# Redesigning a Nanobody Against SsgA, One Substitution at a Time

The target is SsgA, a protein from Actinomycetes that takes part in sporulation and cell division. The sequence used here may be only one domain of it.

Target sequence: MDKESDLIRGTIVFGLRTFGADPLPVQADLEYDPEDPYAVVVAYHSGGGTVRWMFGRDLLADGLLTPSGEGDVIISPADDTSIVIFALSAPDGCAVLEAPAQELAEFLDRTYDVVPAGSEPEWFDFDQEIGKLVTES

The binder is a nanobody, a single antibody domain that reaches its target mostly through three loops: CDR1, CDR2 and CDR3.

Starting binder sequence: QVQLQESGGGLVQAGGSLRLSCAASGISISGYDVAWYRQTPGKQRERIAIIILGFGPFYVDSVKGRFTISRDDAKNTMYLQMNSLIPEDTAVYYCNLGRVTPPDEYEFWGRGTQVTVSS

The two are predicted to dock like this:
């Protein structure tokens, strides 16, 4: 089974908020691997570099509907419901990104078509993860 | 008393290079967005380069590939390396510290340094 052909990918342009001006466009590549079924990887491309973040799939889905999140990551619908807000916080600063809600929802729908909600354990390769731990001593 | 002080401006021939520095005192630049602006006669001040925490750098098209913004938090200083200068780069250059945390948005500005590019 070719793992590369099973990946779900999308490209979304986020708006990175900045003081006093229009948001800066940041192209992001989203990737979902059914064998890591709880997570979505988002690779943000800016200034010749890439910043990678991992978000819970269900966190993204919940955040489209209502403010959702834990710790330093809050995902919530904006007043303009065509926009979803990613509020990323750390002790050394914060970033606020805007995503088109429909494009994010369509990406997530594609992931749920492959790995329905609640079926994630059927895809998780627990034996492979145990093998990684055994090789650490 | 927060103070941003630019240095490194001056007169340079077209095709030349300058390195602008902006030293901060009274505040740590760690945790802030850093930016460079410029203002030419008869135009509004333009943000030409910015580093947002965790993202960046970003540049306007007119300086991409020629200018490089950087920061050294240990020295509490930000920089603008300006290469392949052209007469259109003649302007007053300002450094800026910003923090996008609504509703408490903060900005601090330098006093500006003149860059003049002769043909």
């Amino acid at each position: 089974m070719d793992k590369e052909s099973d990946l779900i990918r999308g490209t979304i342009v986020f708006g990175l908020r900045t003081f006093g001006a229009d948001p800066l466009p940041v192209q992001a590549d989203l990737e979902y691997d059914p064998e890591d079924p709880y997570a979505v990887v988002v690779a943000y491309h800016s200034g010749g570099g890439t910043v990678r973040w991992m978000f819970g799939r269900d966190l993204l889905a919940d955040g489209l509907l209502t403010p959702s999140g834990e710790g330093d990551v809050i995902i919530s619908p904006a007043d303009d419901t065509s926009i979803v807000i990613f509020a990323l916080s750390a002790p050394d600063g914060c970033a606020v990104l805007e995503a088109p809600a429909q494009e994010l929802a369509e990406f997530l729908d594609r992931t749920y078509d492959v790995v329905p909600a609640g079926s994630e354990p059927e895809w998780f390769d627990f034996d492979q993860e145990i093998g990684k731990l055994v090789t650490e001593s | 008393q927060v103070q941003l002080q630019e240095s490194g401006g001056g007169l340079v021939q077209a095709g030349g290079s300058l390195r602008l520095s902006c030293a901060a005192s009274g505040i740590s630049i760690s945790g802030y967005d850093v930016a460079w602006y410029r203002q030419t006669p008869g135009k509004q001040r333009e943000r030409i380069a910015i580093i947002i925490l965790g993202f960046g750098p970003f540049y306007v098209d007119s300086v991409k590939g020629r200018f490089t913004i950087s920061r050294d938090d240990a020295k509490n200083t930000m920089y603008l390396q300006m290469n392949s200068l052209i007469p259109e780069d003649t302007a007053v250059y300002y450094c800026n510290l910003g923090r996008v945390t609504p509703p408490d948005e903060y900005e601090f500005w330098g006093r500006g340094t003149q860059v003049t590019v002769s043909s």

Residues are numbered sequentially along each chain, not by an antibody numbering scheme. Every structure and every binding outcome below was computed; none was measured in the laboratory.

## The site on SsgA

The binder sits against a largely greasy patch of the target. Strand residues L16, L24, V26, Y44, A95 and L97 offer hydrophobic and aromatic surface. Around them lie more polar or flexible parts: T18 and F19 in one loop, G47 in another, and D92 beside G93.

In the starting model, CDR2 does much of the work. Binder F55 packs against L16, Y44, A95 and L97, while binder F58 covers L16, L24, V26 and S46. I52 rests on L16 and T18, and L53 on D92 and G93. The backbones of G56 and P57 hydrogen-bond to S46 and G47. From CDR3, V100, E105 and E107 gather around F19, with V100 also touching T18. Framework residue R47 hydrogen-bonds to T18.

Each mutant below is compared with the best design so far, and its substitutions are kept only if it is predicted to do better.

## I52V

For this binder, I52V was predicted to help binding, so V52 was carried forward. In CDR2, I52 had packed on the target's L16 and T18. The slightly smaller valine kept L16 but let go of T18. Nearby, binder F55 gained contact with V26, while P57 lost its backbone hydrogen bond with G47. One inference is that a trimmer hydrophobic side chain suits this spot, leaving the neighboring phenylalanine better placed.

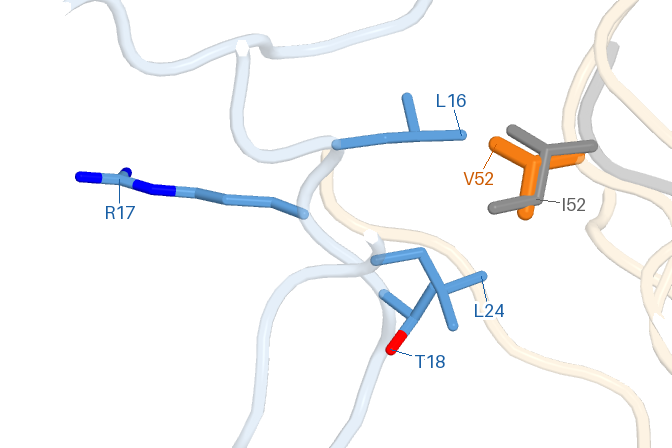
Close-up of I52V, with the old side chain gray, the new one orange, and target residues L16, R17, T18 and L24 blue. Here and below, any dashes link polar atoms that lie close in one sampled model; the text goes by what most predictions agree on, which may be fewer bonds.

## P57I

Set against the target, the P57I mutant was a predicted regression from the best design so far, and P57 stayed. This CDR2 proline had only grazed G47 and G48. Isoleucine packed on G47 and formed a backbone hydrogen bond with it, yet contacts shifted elsewhere. Binder L53 lost C94 and A95; F55 lost L16, though it gained W53, L88 and a hydrogen bond from its own backbone to Y44. The bulkier side chain's local gains probably did not repay that disturbance.

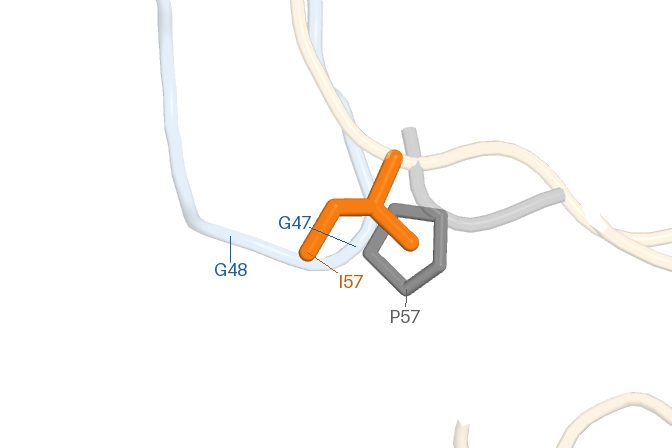
Close-up of P57I beside target residues G47 and G48.

## F55G + E105D

The F55G + E105D substitutions sharply reduced predicted affinity for the target, and neither was kept. F55, in CDR2, had packed on L16, V26, Y44, V51, A95 and L97. Glycine has no side chain to replace that aromatic surface, and the model could not place it clearly. In CDR3, E105 had packed on F19; the shorter aspartate was also left without a dependable position. Loss of the large ring is a plausible cause, but this mutant alone cannot separate the two changes.

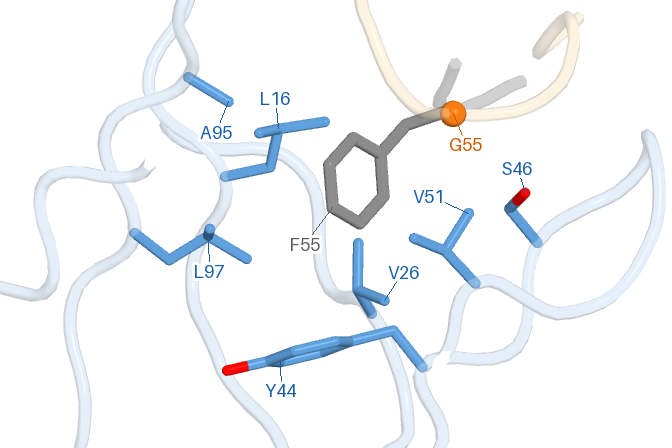
Close-up of F55G, laid onto the earlier design's pose, with target residues L16, V26, Y44, S46, V51, A95 and L97.

## P57S + E107F

With P57S + E107F, the binder was expected to bind less tightly, so P57 and E107 remained. Serine at 57 made only marginal contact with S46 and G47, much as proline had with this edge of the target. In CDR3, phenylalanine at 107 still packed on F19, as glutamate had. Binder Y37 gained a side-chain hydrogen bond to the backbone of F19, but L53 lost C94 and A95, and F55 lost V26. The weaker hydrophobic packing in CDR2 may explain the result, though the two substitutions were not tested apart.

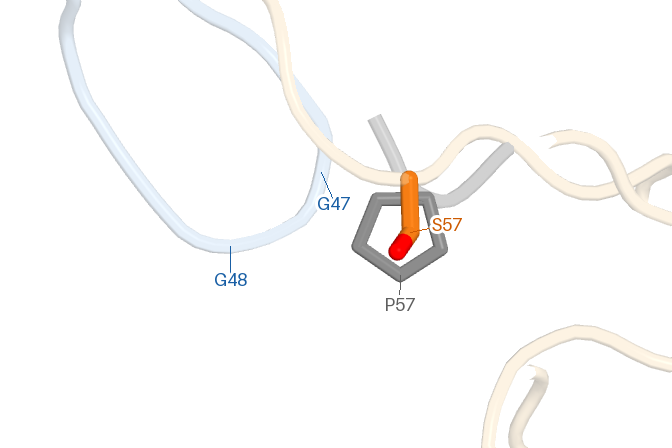
Close-up of P57S beside target residues G47 and G48.

## E107D

The E107D change was predicted to be neutral for binding, and E107 stayed in place. Glutamate and aspartate carry the same negative charge, with aspartate one carbon shorter. Both packed on the target's F19 from CDR3, and no other contact changed. The shared chemistry and preserved contact fit the flat result.

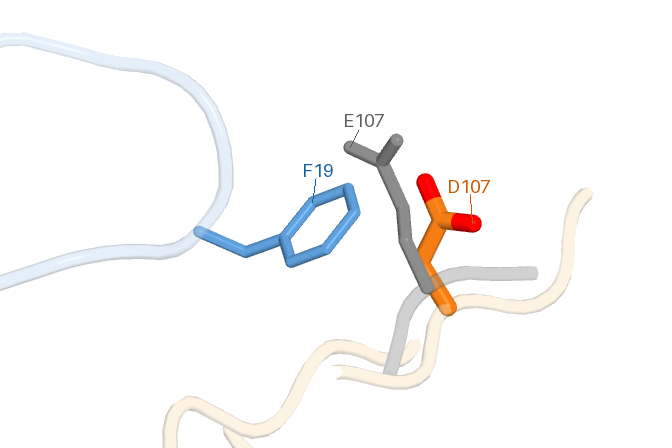
Close-up of E107D beside target residue F19.

## V52I + L53N

With the best design so far as the baseline, V52I + L53N lowered predicted affinity by a large margin, and both were dropped. Isoleucine at 52 restored packing on T18 while keeping L16. Next to it in CDR2, L53 had packed on D92, G93, C94 and A95. Asparagine replaced that packing with a side-chain hydrogen bond to the backbone of D92. F55 also lost V26, and G56 lost its backbone hydrogen bond to S46. A polar side chain is probably a poor substitute for leucine here, but the shared mutant leaves the blame undivided.

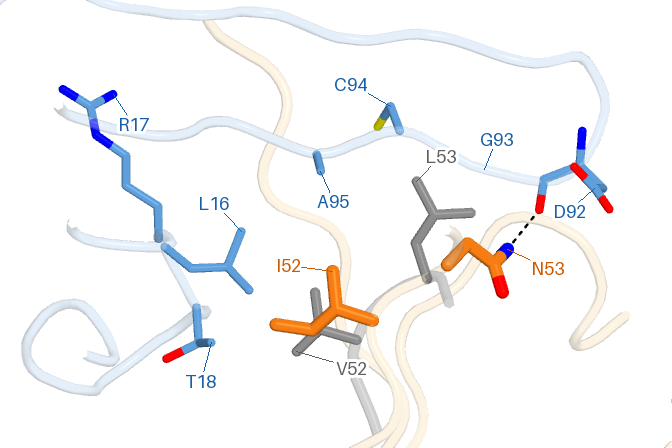
Close-up of V52I and L53N with target residues L16, R17, T18, D92, G93, C94 and A95.

## R99W + E107V

For this binder, R99W + E107V was predicted to be binding-neutral, so the existing residues were kept. In CDR3, R99 had only skimmed F19, and the tryptophan that replaced it found no lasting contact with the target. Valine at 107 packed on F19 just as glutamate had. That suggests a negative charge at 107 is not essential, although opposing effects from the two substitutions could have canceled out.

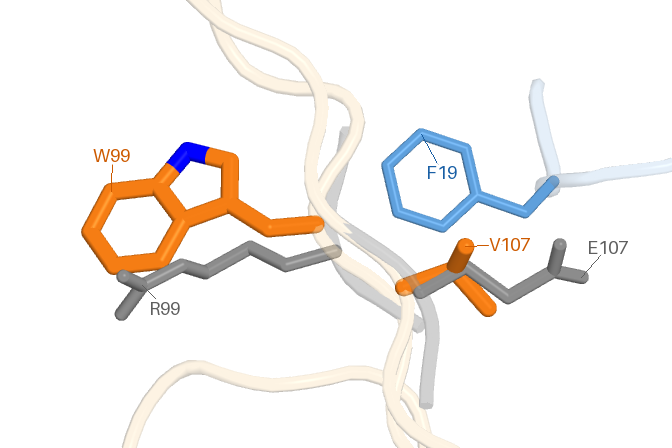
Close-up of R99W and E107V beside target residue F19.

## G54A

Against the target, the G54A mutant was predicted to bring no change from the best design so far, and G54 stayed. This CDR2 residue lies at the margin of the contact, close to V51. Alanine adds just one methyl group and remained equally peripheral. Such a small addition seems to be tolerated without giving the binder a useful new hold.

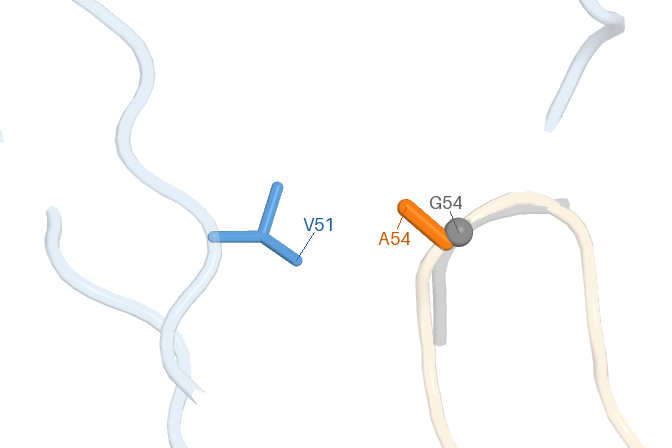
Close-up of G54A beside target residue V51.

## F58I

The F58I substitution greatly reduced predicted affinity for the target, and F58 was retained. The phenylalanine had spread across L16, L24, V26 and S46. Isoleucine, still hydrophobic but smaller and not aromatic, held on to L24 alone. The damage extended along CDR2: L53 lost C94 and A95, and F55 lost V26. Being greasy is apparently not enough at this position; the breadth of the ring seems to matter.

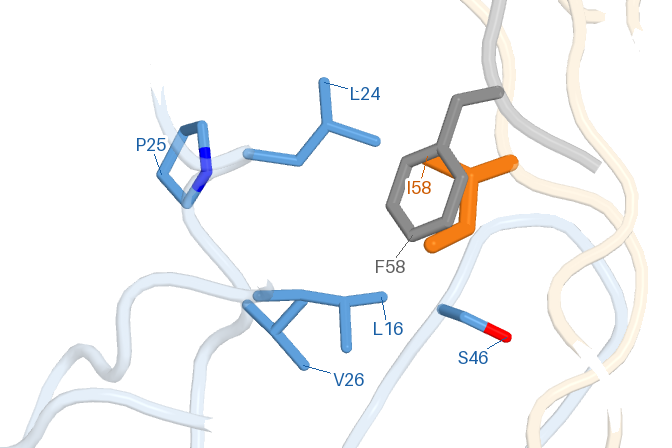
Close-up of F58I with target residues L16, L24, P25, V26 and S46.

## V52K + Y106F

With V52K + Y106F, the binder was expected to bind much less tightly, and both substitutions were discarded. V52 had packed on L16, whereas the model gave lysine no clear placement. Putting a long, charged side chain against a hydrophobic residue is a likely source of trouble. Y106, in CDR3, had made no steady contact with the target, and its phenylalanine replacement was not clearly placed either. Its share of the loss remains unknown.

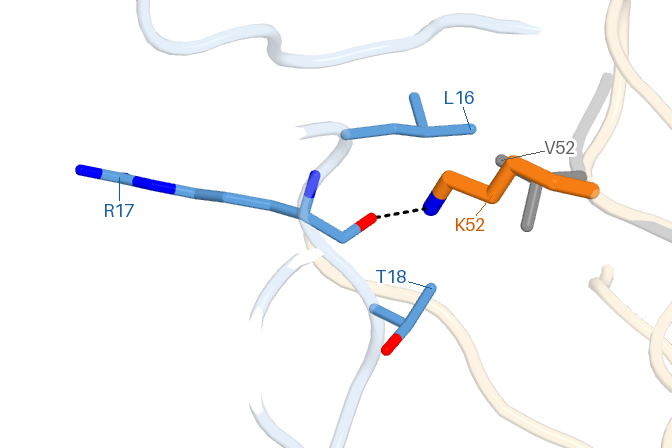
Close-up of V52K with target residues L16, R17 and T18.

## D33Y + P103D

The D33Y + P103D change was predicted to help binding, and both substitutions were carried forward. D33, in CDR1, had made no steady contact. Tyrosine packed on T18 and used its side chain to hydrogen-bond to the backbone of F19. In CDR3, V100 also gained V96 and P102 gained A87, while position 103 itself had no steady contact before or after. Tyrosine's mix of aromatic surface and hydroxyl group offers a reasonable explanation, but the contribution of P103D was not isolated.

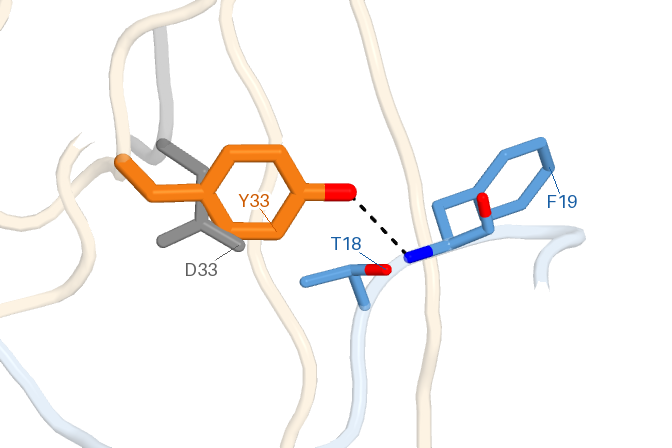
Close-up of D33Y beside target residues T18 and F19.

## Y33R

With the best design so far as the baseline, Y33R lowered predicted affinity for the target, so Y33 stayed. Arginine packed on F19 but lost the tyrosine's packing on T18 and its hydrogen bond to the F19 backbone. R47 gained packing on T18, while G31 lost a backbone hydrogen bond with D92. Arginine is long and polar, yet it did not reproduce the tyrosine's paired contacts, which probably accounts for the setback.

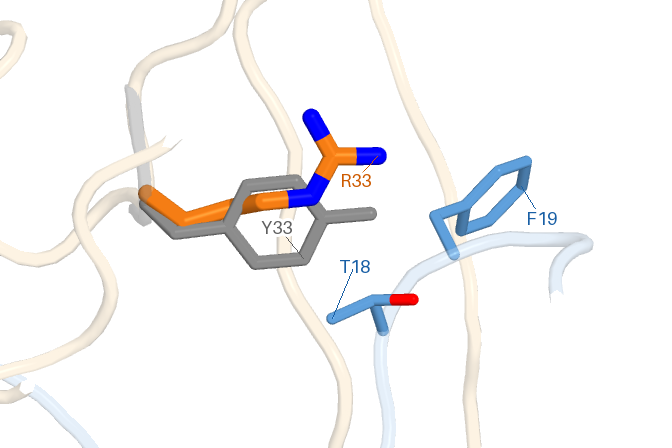
Close-up of Y33R beside target residues T18 and F19.

## V34I + E107D

For this binder, V34I + E107D was predicted to help binding, and both were carried forward. V34, in CDR1, had no steady contact with the target, and neither did its isoleucine replacement. At 107, aspartate packed on F19 as glutamate had. The contacts therefore do not explain the gain. E107D was neutral when tested alone in an earlier background, which points toward I34, perhaps through packing inside the binder, but does not prove it.

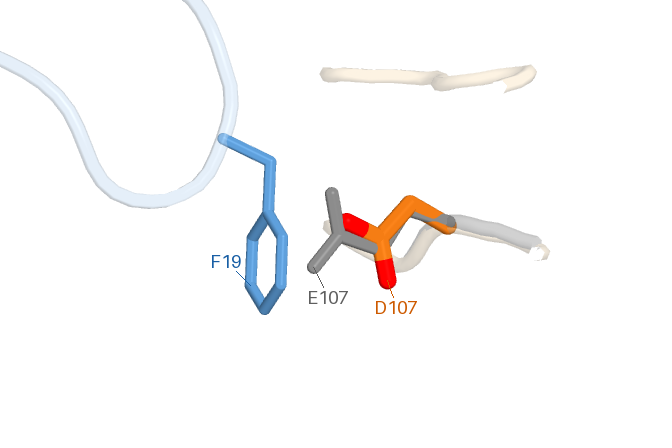
Close-up of E107D beside target residue F19.

## F55G

Against the target, the F55G mutant was a large predicted regression from the best design so far, and F55 was kept. This time the substitution stood alone. F55 had packed on L16, Y44, A95 and L97; glycine removed the whole side chain, and the model gave it no reliable placement. Losing so much hydrophobic surface is the simplest explanation, and it shows that this change is predicted to be costly without E105D alongside.

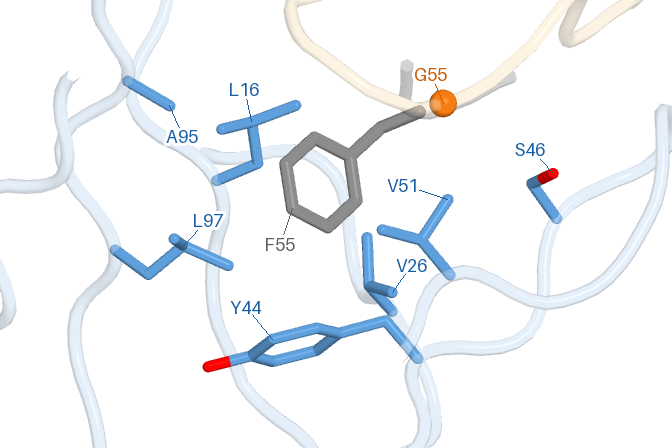
Close-up of F55G with target residues L16, V26, Y44, S46, V51, A95 and L97.

## T101I

The T101I substitution strongly reduced predicted affinity for the target, and T101 remained. In CDR3, the threonine had made only slight contact with C94 and V96. Isoleucine packed on C94, and Y33 gained packing on F19. On contacts alone this looks favorable, so they do not explain the large loss.

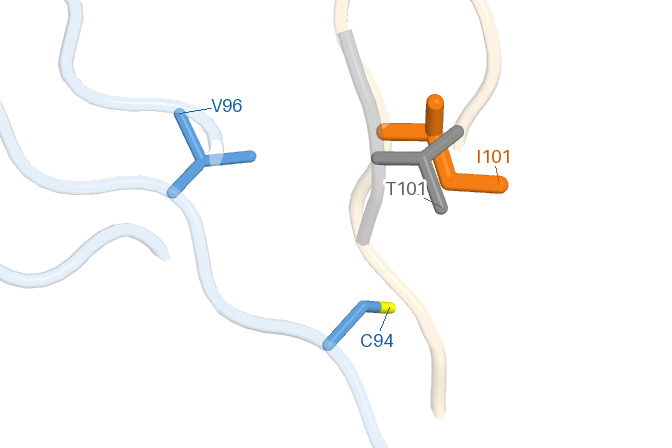
Close-up of T101I beside target residues C94 and V96.

## V100T + Y106P

With V100T + Y106P, the binder was expected to bind much less tightly, and both were rejected. V100 had packed on R17, T18, F19 and V96; threonine came only marginally near C94. Y106 had brushed F19, and proline made no steady contact. R99 lost C94 and P102 lost A87 and V96, although Y33 gained F19. Swapping a hydrophobic side chain for a more polar one may have loosened CDR3, but the proline could also have contributed.

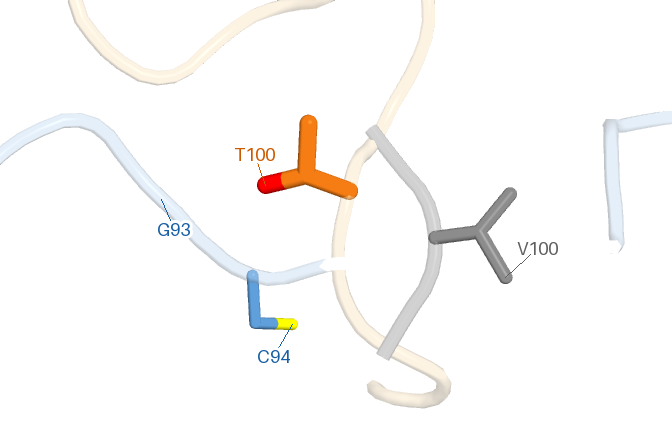
Close-up of V100T, with the old binder laid onto the new pose, beside target residues G93 and C94.

## F55I

The F55I change was predicted to hurt binding, so F55 stayed. Isoleucine kept packing on L97 but lost L16, Y44 and A95. V52 gained A95, which did not make up the difference. The predicted loss was smaller than with glycine at the same position, consistent with a hydrophobic side chain preserving part of what the larger aromatic ring provides.

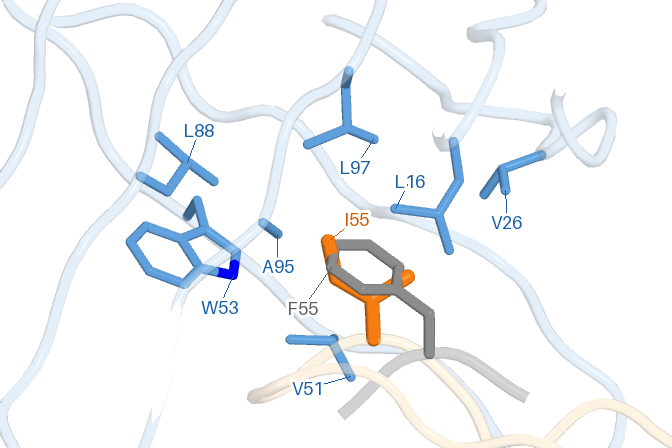
Close-up of F55I with target residues L16, V26, V51, W53, L88, A95 and L97.

## The final design

The best design overall is the V34I + E107D mutant, which also carries I52V, D33Y and P103D from earlier rounds. It is predicted to bind far better than the starting nanobody.

Final binder sequence: QVQLQESGGGLVQAGGSLRLSCAASGISISGYYIAWYRQTPGKQRERIAIIVLGFGPFYVDSVKGRFTISRDDAKNTMYLQMNSLIPEDTAVYYCNLGRVTPDDEYDFWGRGTQVTVSS

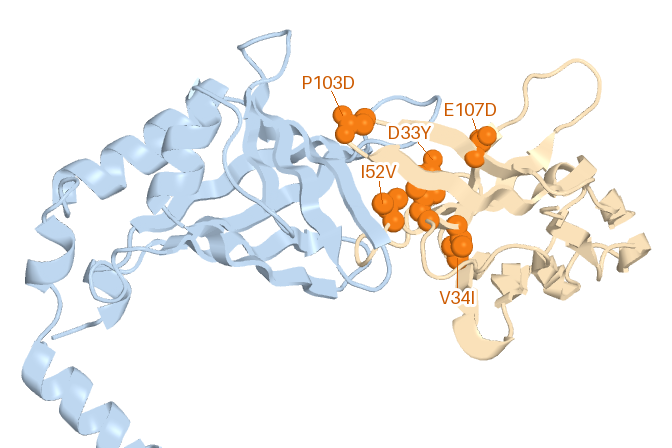
The whole final complex, with the target pale blue, the binder pale orange, and side chains that differ from the start shown as orange spheres.

## What this target wants from a binder

The predictions favor a broad hydrophobic CDR2 surface against the SsgA strands. Binder positions 55 and 58 carry much of it, and both favor phenylalanine: isoleucine covered less of the target at either site, and glycine at 55 was worse still. Position 52 favors compact valine over isoleucine. Lysine there, and asparagine at 53, each appeared in a poorly predicted pair, so polar replacements look risky without being individually condemned.

Around the T18 and F19 loop, tyrosine at 33 is favored over arginine, combining packing with a hydrogen bond. Valine at 100 makes wide contact in CDR3, and its loss accompanied a large predicted setback, though Y106P was present too. Position 107 is more forgiving: glutamate and aspartate performed alike when compared directly, and valine was tolerated in a neutral pair.

Position 57 is best left as proline on this evidence, while alanine at 54 changes little. T101 should also be kept, even though the contacts do not say why. More contact at one residue is no guarantee of better predicted binding: P57I and T101I both gained local packing and still fell behind. A sound approach is to protect the aromatic and hydrophobic core first, then look for additions at the edge that leave it undisturbed.